The target was an anti-sigma factor antagonist from Mycobacterium asiaticum, and the starting design was a 118-residue nanobody, numbered here sequentially along its chain. Every structure and every verdict on binding below was computed, not measured.

Target sequence: MSPEDLIATSVERRAGVVLLTVTGEIDLSSAPHLAGAIDEVLAEEPAALIIDLSGVDFLASVGLQLLGQTGERSKGKRYFAVVATGPTTLRPIRLTGMDSKFELHTTVDDALREIPPPIE

Starting nanobody: QVQLQESGGGLVQAGGSLRLSCAGSGRTFPDMWMAWFRQAPGKEREFVSSIFWGNGGKVYRDSVKGRFTIARDNAANAVYLQMNSLKPEDTAVYYCAAIHLLRSPDYWGQGTQVTVSS

The two are predicted to dock like this:
Amino acid sequence: MSPEDLIATSVERRAGVVLLTVTGEIDLSSAPHLAGAIDEVLAEEPAALIIDLSGVDFLASVGLQLLGQTGERSKGKRYFAVVATGPTTLRPIRLTGMDSKFELHTTVDDALREIPPPIE
Amino acid sequence: QVQLQESGGGLVQAGGSLRLSCAGSGRTFPDMWMAWFRQAPGKEREFVSSIFWGNGGKVYRDSVKGRFTIARDNAANAVYLQMNSLKPEDTAVYYCAAIHLLRSPDYWGQGTQVTVSS
């Protein structure tokens, strides 16, 4: 099993909203897989992107920085939120202040509820 | 075990500047973050800024972005917070923290008081 097999991503798409679900471990070896998935969905120019980390068992600093970069890439372009529930994801995000770069929710339903309504 | 010592707090008039320092003792790791938090009386502790020890990546709370600058000095095992254009709302006890994502507990300094008078 190669290092990139430590992570799995899946994408659900509805009317300009992309839900990217991540499971496994995000570390130096698996981060390129996640970065590729993010680049692919952002190339679709969605109105909203939600990255669900509820199935992530480990989030290293490279993953935190990737999420922060995704937040910066989304400013002024789309709603971007991260869903995190456990101590392996929520705590590192809050302690590093990375939630200053994106919306942070503990459930997908909360993230979906906060998507801004369309203008006009 | 990491020990953190903050310094540089004090009383300053609005519009003024202060530079906080946080000297650390103990082992550093590439996957370590150093952060500043602050707590005003009667309020919850809030994030101010952080820096990743591995590559120097920085995060700022929106309300301080452009006014505060975090920097590290690897040789001195220290992190700094340059605070410019200070406002009365910046008044708080400022805490330095060393955060290891895989290691518990996190390490916190004792805090340094910053008071900004109008």

The nanobody sat across a largely helical surface. In CDR1, Asp31 and Trp33 hydrogen-bonded to the target's Ser61, and Trp33 also lay against Leu64, Gln65, Thr96 and Met98. In CDR2, Ser50 bonded to the backbone of target Thr96, and Asn55 to Gln65. Framework Phe37 and Phe47, with CDR3's Ile99, covered the target's Leu95 to Gly97, while CDR3's Asp106 formed a salt bridge with target Arg91. Each candidate was made from the incumbent, the best design so far, and compared with it.

## Candidate 1

W33Y in CDR1, K58N in CDR2 and I99Y in CDR3 made binding far less likely, by the model, and were discarded. No reliable pose emerged. Tyrosine may have covered less of the target than Trp33 did, or crowded target Leu95 where Ile99 had fitted, but neither effect was isolated.

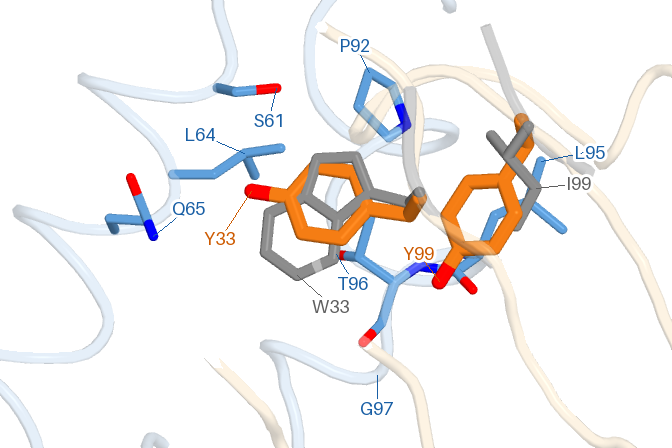
W33Y and I99Y, laid onto the incumbent's pose near target Ser61, Leu95 and Thr96, with old side chains gray, new ones orange and target residues blue. Throughout, dashed lines are the polar contacts of just the one model drawn; only those that persist from model to model count as bonds in the text.

## Candidate 2

The CDR3 replacements L101I, L102F and D106G left predicted binding about the same, so the incumbent stayed. Ile101 kept leucine's contacts with target Ala60, Ser61, Leu64 and Pro92, and Phe102 still met target Phe58. Gly106 gave up the salt bridge, which was apparently dispensable in this combination.

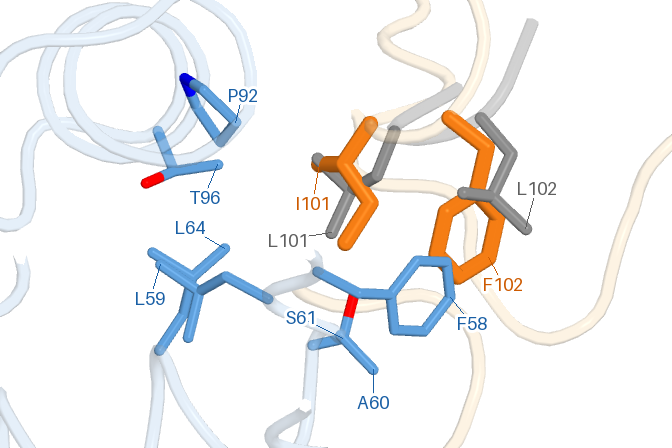
L101I and L102F beside target Phe58, Leu64 and Pro92.

## Candidate 3

L102A alone was computed to be favorable and gave a new incumbent. Leu102 had rested on the target's loop residue Phe58, whereas alanine only grazed target Thr88. The binder's Tyr60 also lost its backbone hydrogen bond to target Ser100. These losses do not explain the gain, though they suggest that position 102 needed no bulk.

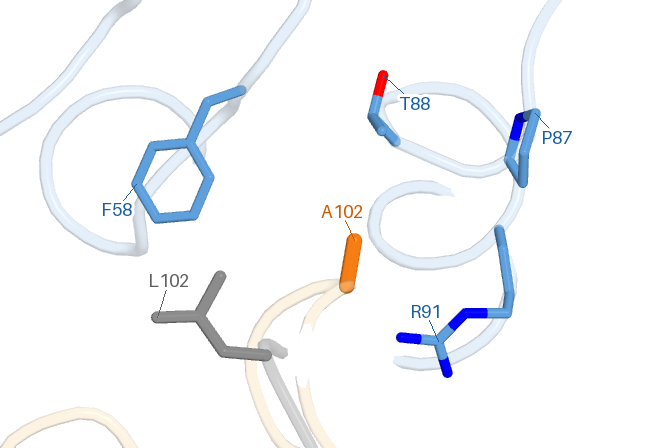
L102A with target Phe58, Thr88 and Arg91.

## Candidate 4

With P30S in CDR1, the nanobody was much less likely to bind, by the model, and the replacement was dropped. Neither residue touched the target consistently, yet Trp33 lost packing against target Ser61 and Leu64, and Leu101 against target Ala60. Removing the rigid proline may have shifted the loop in this background.

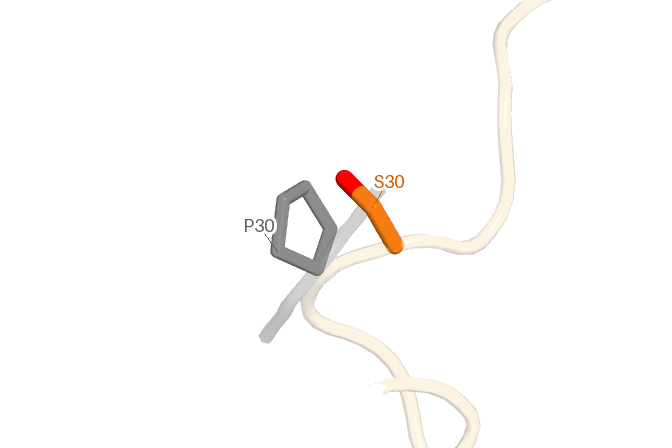
P30S, with no target residue close enough to be drawn.

## Candidate 5

F52Y in CDR2, with S104N and D106E in CDR3, was computed to be favorable, and all three were carried forward. Tyr52 kept phenylalanine's contacts with target Ser61 and Gln65, and Asn104 came to brush target Pro87 and Arg91. Glu106, one carbon longer than aspartate, held the salt bridge and also reached target Leu95. That reach may have helped, although no replacement was tested separately.

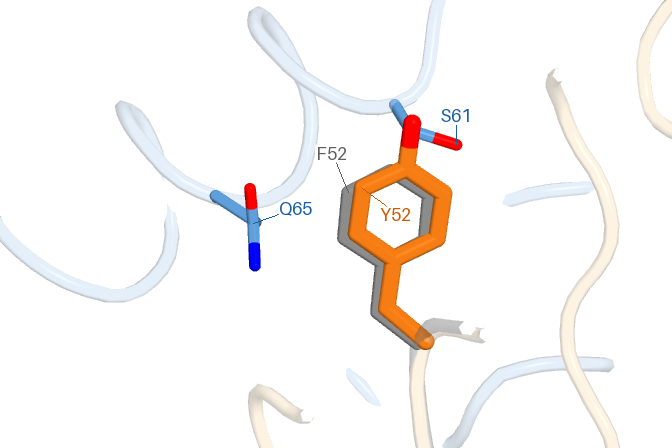
F52Y beside target Ser61 and Gln65.

## Candidate 6

The model rated binding less likely after K58Y, V59Y and N104Q, and none was kept. Val59 in CDR2 had nestled against target Gly97, Met98 and Lys101; the larger tyrosine lost Gly97. Tyr58 and Gln104 made little or no contact, and the binder's Lys65 drew near target Lys101, a potentially repulsive pairing.

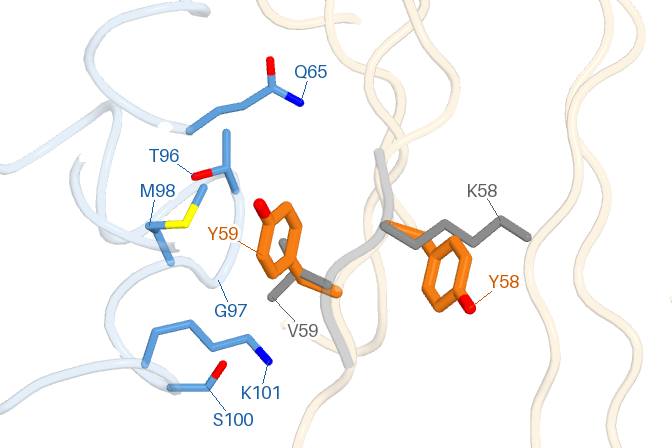
V59Y and K58Y near target Gly97, Met98 and Lys101.

## Candidate 7

S50V, N104L and E106D were computed to be strongly unfavorable and were set aside. The model could not place this candidate with confidence. Valine lacks the hydroxyl with which Ser50 could bond to the target's Thr96 backbone, a plausible cause, but the two CDR3 replacements may have contributed.

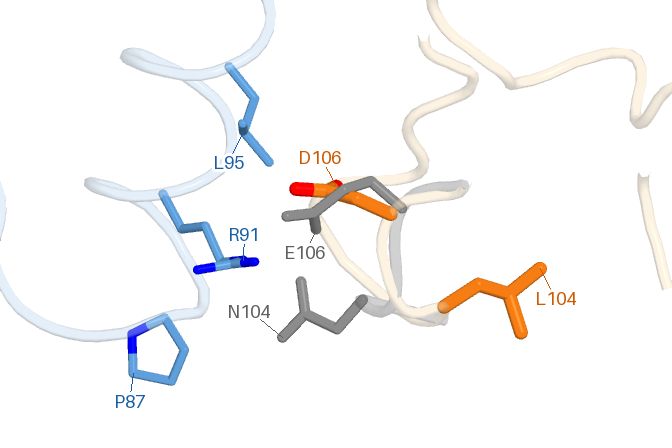
E106D and N104L, laid onto the incumbent's pose near target Pro87, Arg91 and Leu95.

## Candidate 8

G57A in CDR2 made no real difference to predicted binding and was not adopted. Alanine, like glycine, only skimmed target Gln65, suggesting room for a methyl group but little use for it. Elsewhere, Ala102 settled against target Phe58.

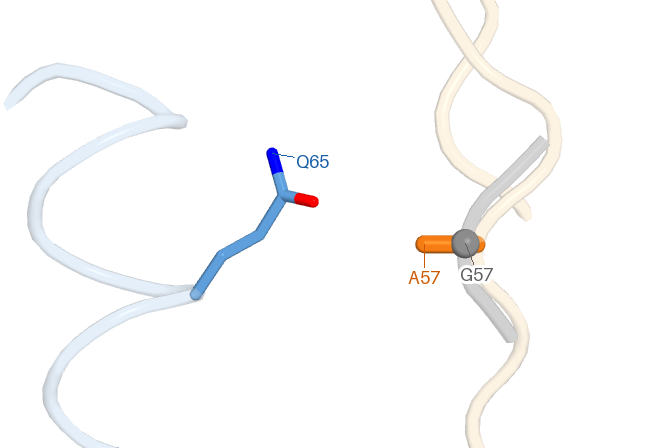
G57A beside target Gln65.

## Candidate 9

Combining P30S, N55D and G57S made binding less likely, by the model, so the incumbent stood. Asp55 lost asparagine's hydrogen bond to target Gln65, while Ser57 formed one in its place. Ser30 stayed off the target, and Asp31 let go of target Ser61. The contacts did not single out a cause.

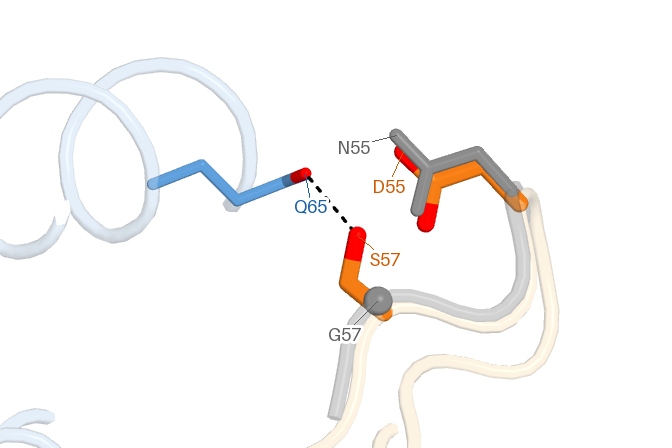
N55D and G57S around target Gln65.

## Candidate 10

D31Y and A35K in CDR1, together with N104I, were computed to be highly unfavorable and were rejected. No dependable pose was found. Tyrosine removed the carboxylate that had bonded to target Ser61, and lysine put a long, charged chain where Ala35 had just reached the hydrophobic target Leu95. Either could have disturbed the fit.

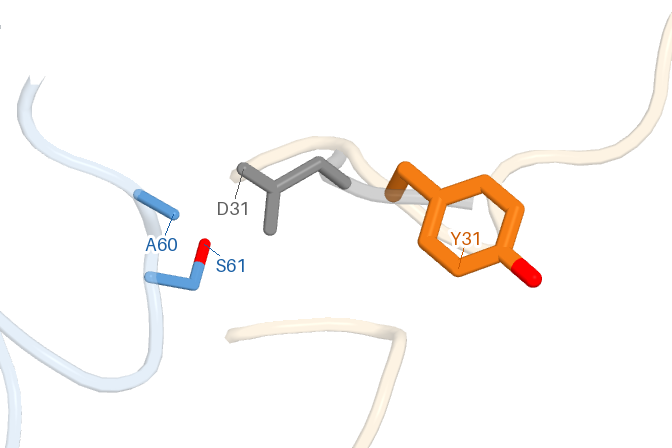
D31Y, laid onto the incumbent's pose near target Ala60 and Ser61.

## Candidate 11

V59H by itself left the nanobody far less likely to bind, by the model, and was not retained. Of valine's three target partners, histidine kept Met98 but lost Gly97 and Lys101. The binder's Lys65 again approached target Lys101, and Asp31 loosened from target Ser61. As with tyrosine, a ring seemed to fit this spot poorly.

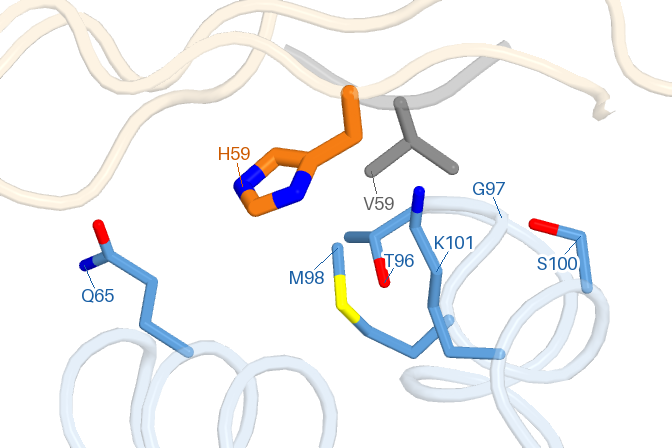
V59H with target Gly97, Met98 and Lys101.

## Candidate 12

A35S, V59T and L101S proved strongly unfavorable in the computation and were discarded. Ser35 gained a hydrogen bond to the target's Leu95 backbone, and Thr59 preserved valine's contacts. Ser101, however, exchanged leucine's four target partners for Phe58 alone, and Trp33 lost its bond to target Ser61. The lost hydrophobic cover may have outweighed the gains, which included a salt bridge from binder Arg103 to target Glu25.

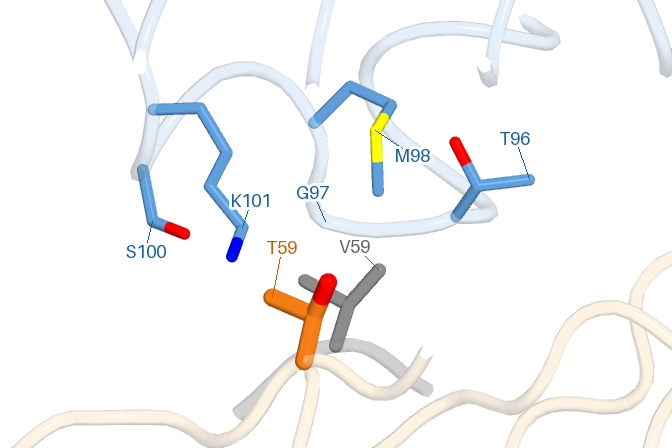
V59T with target Gly97, Met98 and Lys101.

## Candidate 13

P30S, K58T and P105A made binding more likely, by the model, and this candidate became the incumbent. Positions 30 and 105 had no lasting target contact before or after, and Thr58, like lysine, only grazed target Lys101. Asp31 even lost its hold on target Ser61. The contacts leave the gain unexplained, and since P30S alone had been strongly unfavorable, its effect evidently depended on the surrounding sequence.

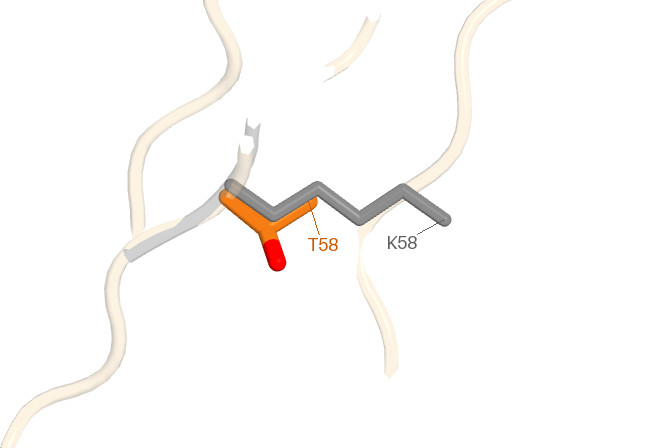
K58T, with no target residue near enough to be drawn.

## Candidate 14

The single replacement S50F was computed to be very unfavorable and was dropped. It yielded no trustworthy pose. Serine had sat against target Thr96 and bonded to its backbone; phenylalanine cannot make that bond and was probably too large. Valine, also nonpolar and larger than serine, had accompanied the same result.

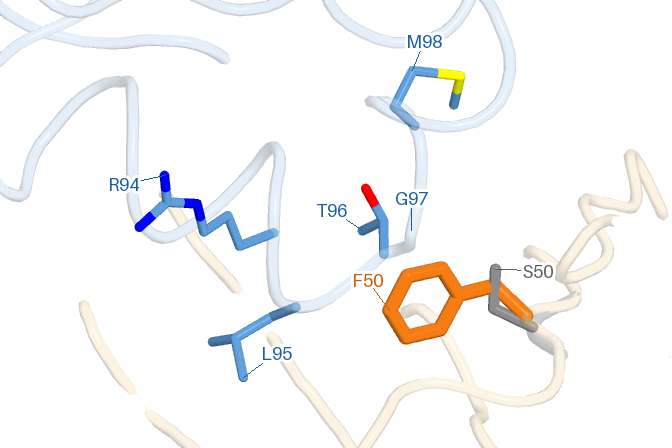
S50F, laid onto the incumbent's pose near target Leu95, Thr96 and Gly97.

## Candidate 15

After L101Y, the model judged binding much less likely, and leucine was retained. In this incumbent Leu101 leaned on target Pro92, whereas tyrosine met target Ser61 instead. Val59 lost target Lys101, and Tyr60 lost its since-restored bond to target Ser100, suggesting that the ring displaced the wider interface.

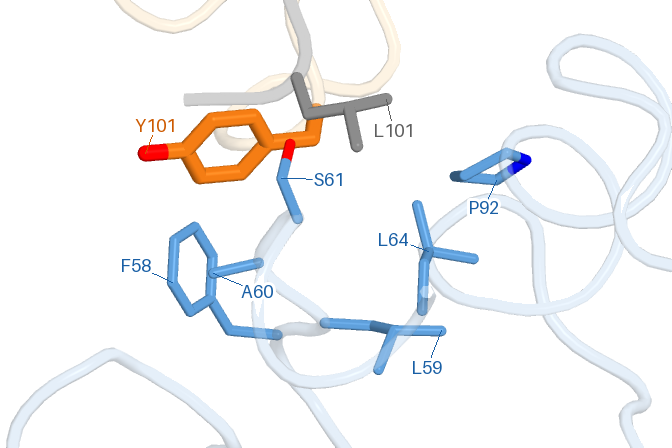
L101Y among target Ser61, Leu64 and Pro92.

## Candidate 16

L101F was computed to be strongly unfavorable and was not kept. Phenylalanine held on to target Pro92 and added Leu64 and Thr96, so lost contacts cannot explain the result. With isoleucine tolerated earlier, the site seemed to prefer a branched aliphatic shape to an aromatic one.

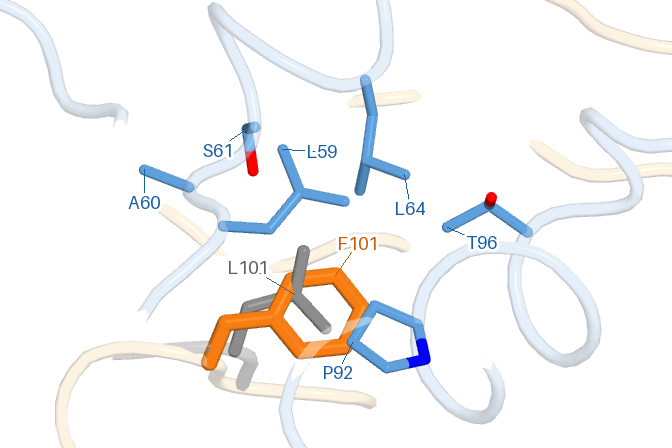
L101F among target Leu64, Pro92 and Thr96.

## Candidate 17

G57Y, V59T and A102R were computed to be roughly neutral, leaving the incumbent in place. Tyr57 lay against target Gln65 and Met98 and hydrogen-bonded to Glu72, while Arg102 rested on target Phe58. Thr59 kept target Gly97 and Lys101 but lost Met98. The added contacts brought no net benefit.

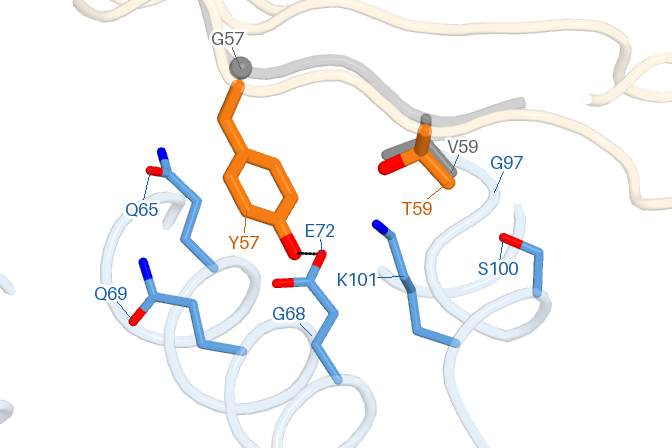
V59T and G57Y near target Gln65, Glu72, Gly97 and Lys101.

## Candidate 18

With G54P, N55D and G57A in CDR2, binding was about as likely as before, by the model, and the incumbent remained. Position 54 stayed clear of the target, Ala57 skimmed target Gln65, and Asp55 again gave up the hydrogen bond to it. That bond appeared inessential here.

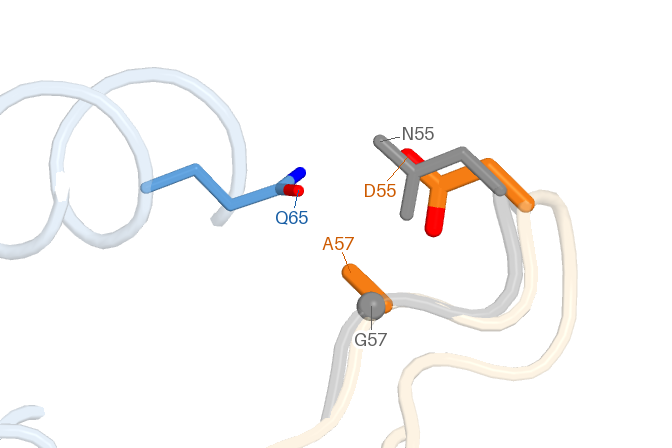
N55D and G57A beside target Gln65.

## What the target wanted

Candidate 13 was the best overall. It carried P30S, F52Y, K58T, L102A, S104N, P105A and D106E, had a confidently modelled interface, and was predicted to be far more likely to bind than the starting design.

Final nanobody: QVQLQESGGGLVQAGGSLRLSCAGSGRTFSDMWMAWFRQAPGKEREFVSSIYWGNGGTVYRDSVKGRFTIARDNAANAVYLQMNSLKPEDTAVYYCAAIHLARNAEYWGQGTQVTVSS

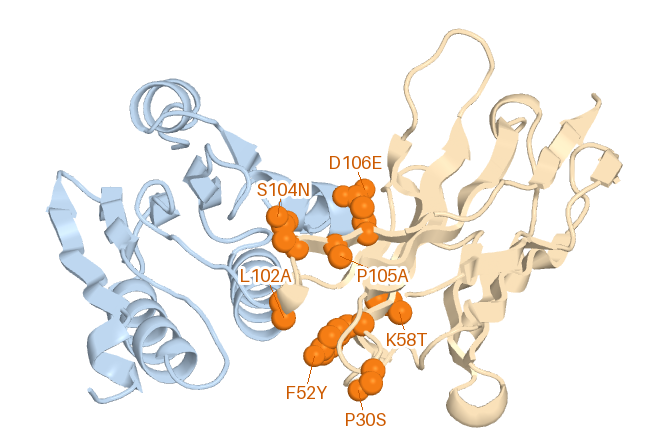
The final complex, with the target pale blue, the binder pale orange and the side chains that differ from the start as orange spheres.

The predictions favored hydrophobic cover for the target's Leu95 to Met98, supplied by Trp33, Phe37, Phe47, Val59 and Ile99, though only position 59 among these was varied alone. Trp33 and Tyr52 also met target Ser61. Three binder positions appeared most selective: a small hydrogen-bonding serine at 50 against the target's Thr96 backbone, a compact branched residue at 59 over target Gly97, and a leucine-like side chain at 101 against target Pro92. Alanine was favored at 102, and glutamate at 106, reaching target Arg91 and Leu95, belonged to a favorable combination.

The hydrogen bonds of Asp31 and Asn55 looked expendable in some backgrounds, and extra contacts from position 57 brought no evident gain. Above all, the predictions argued against aromatic rings at 50, 59 and 101, even where a ring touched more of the target.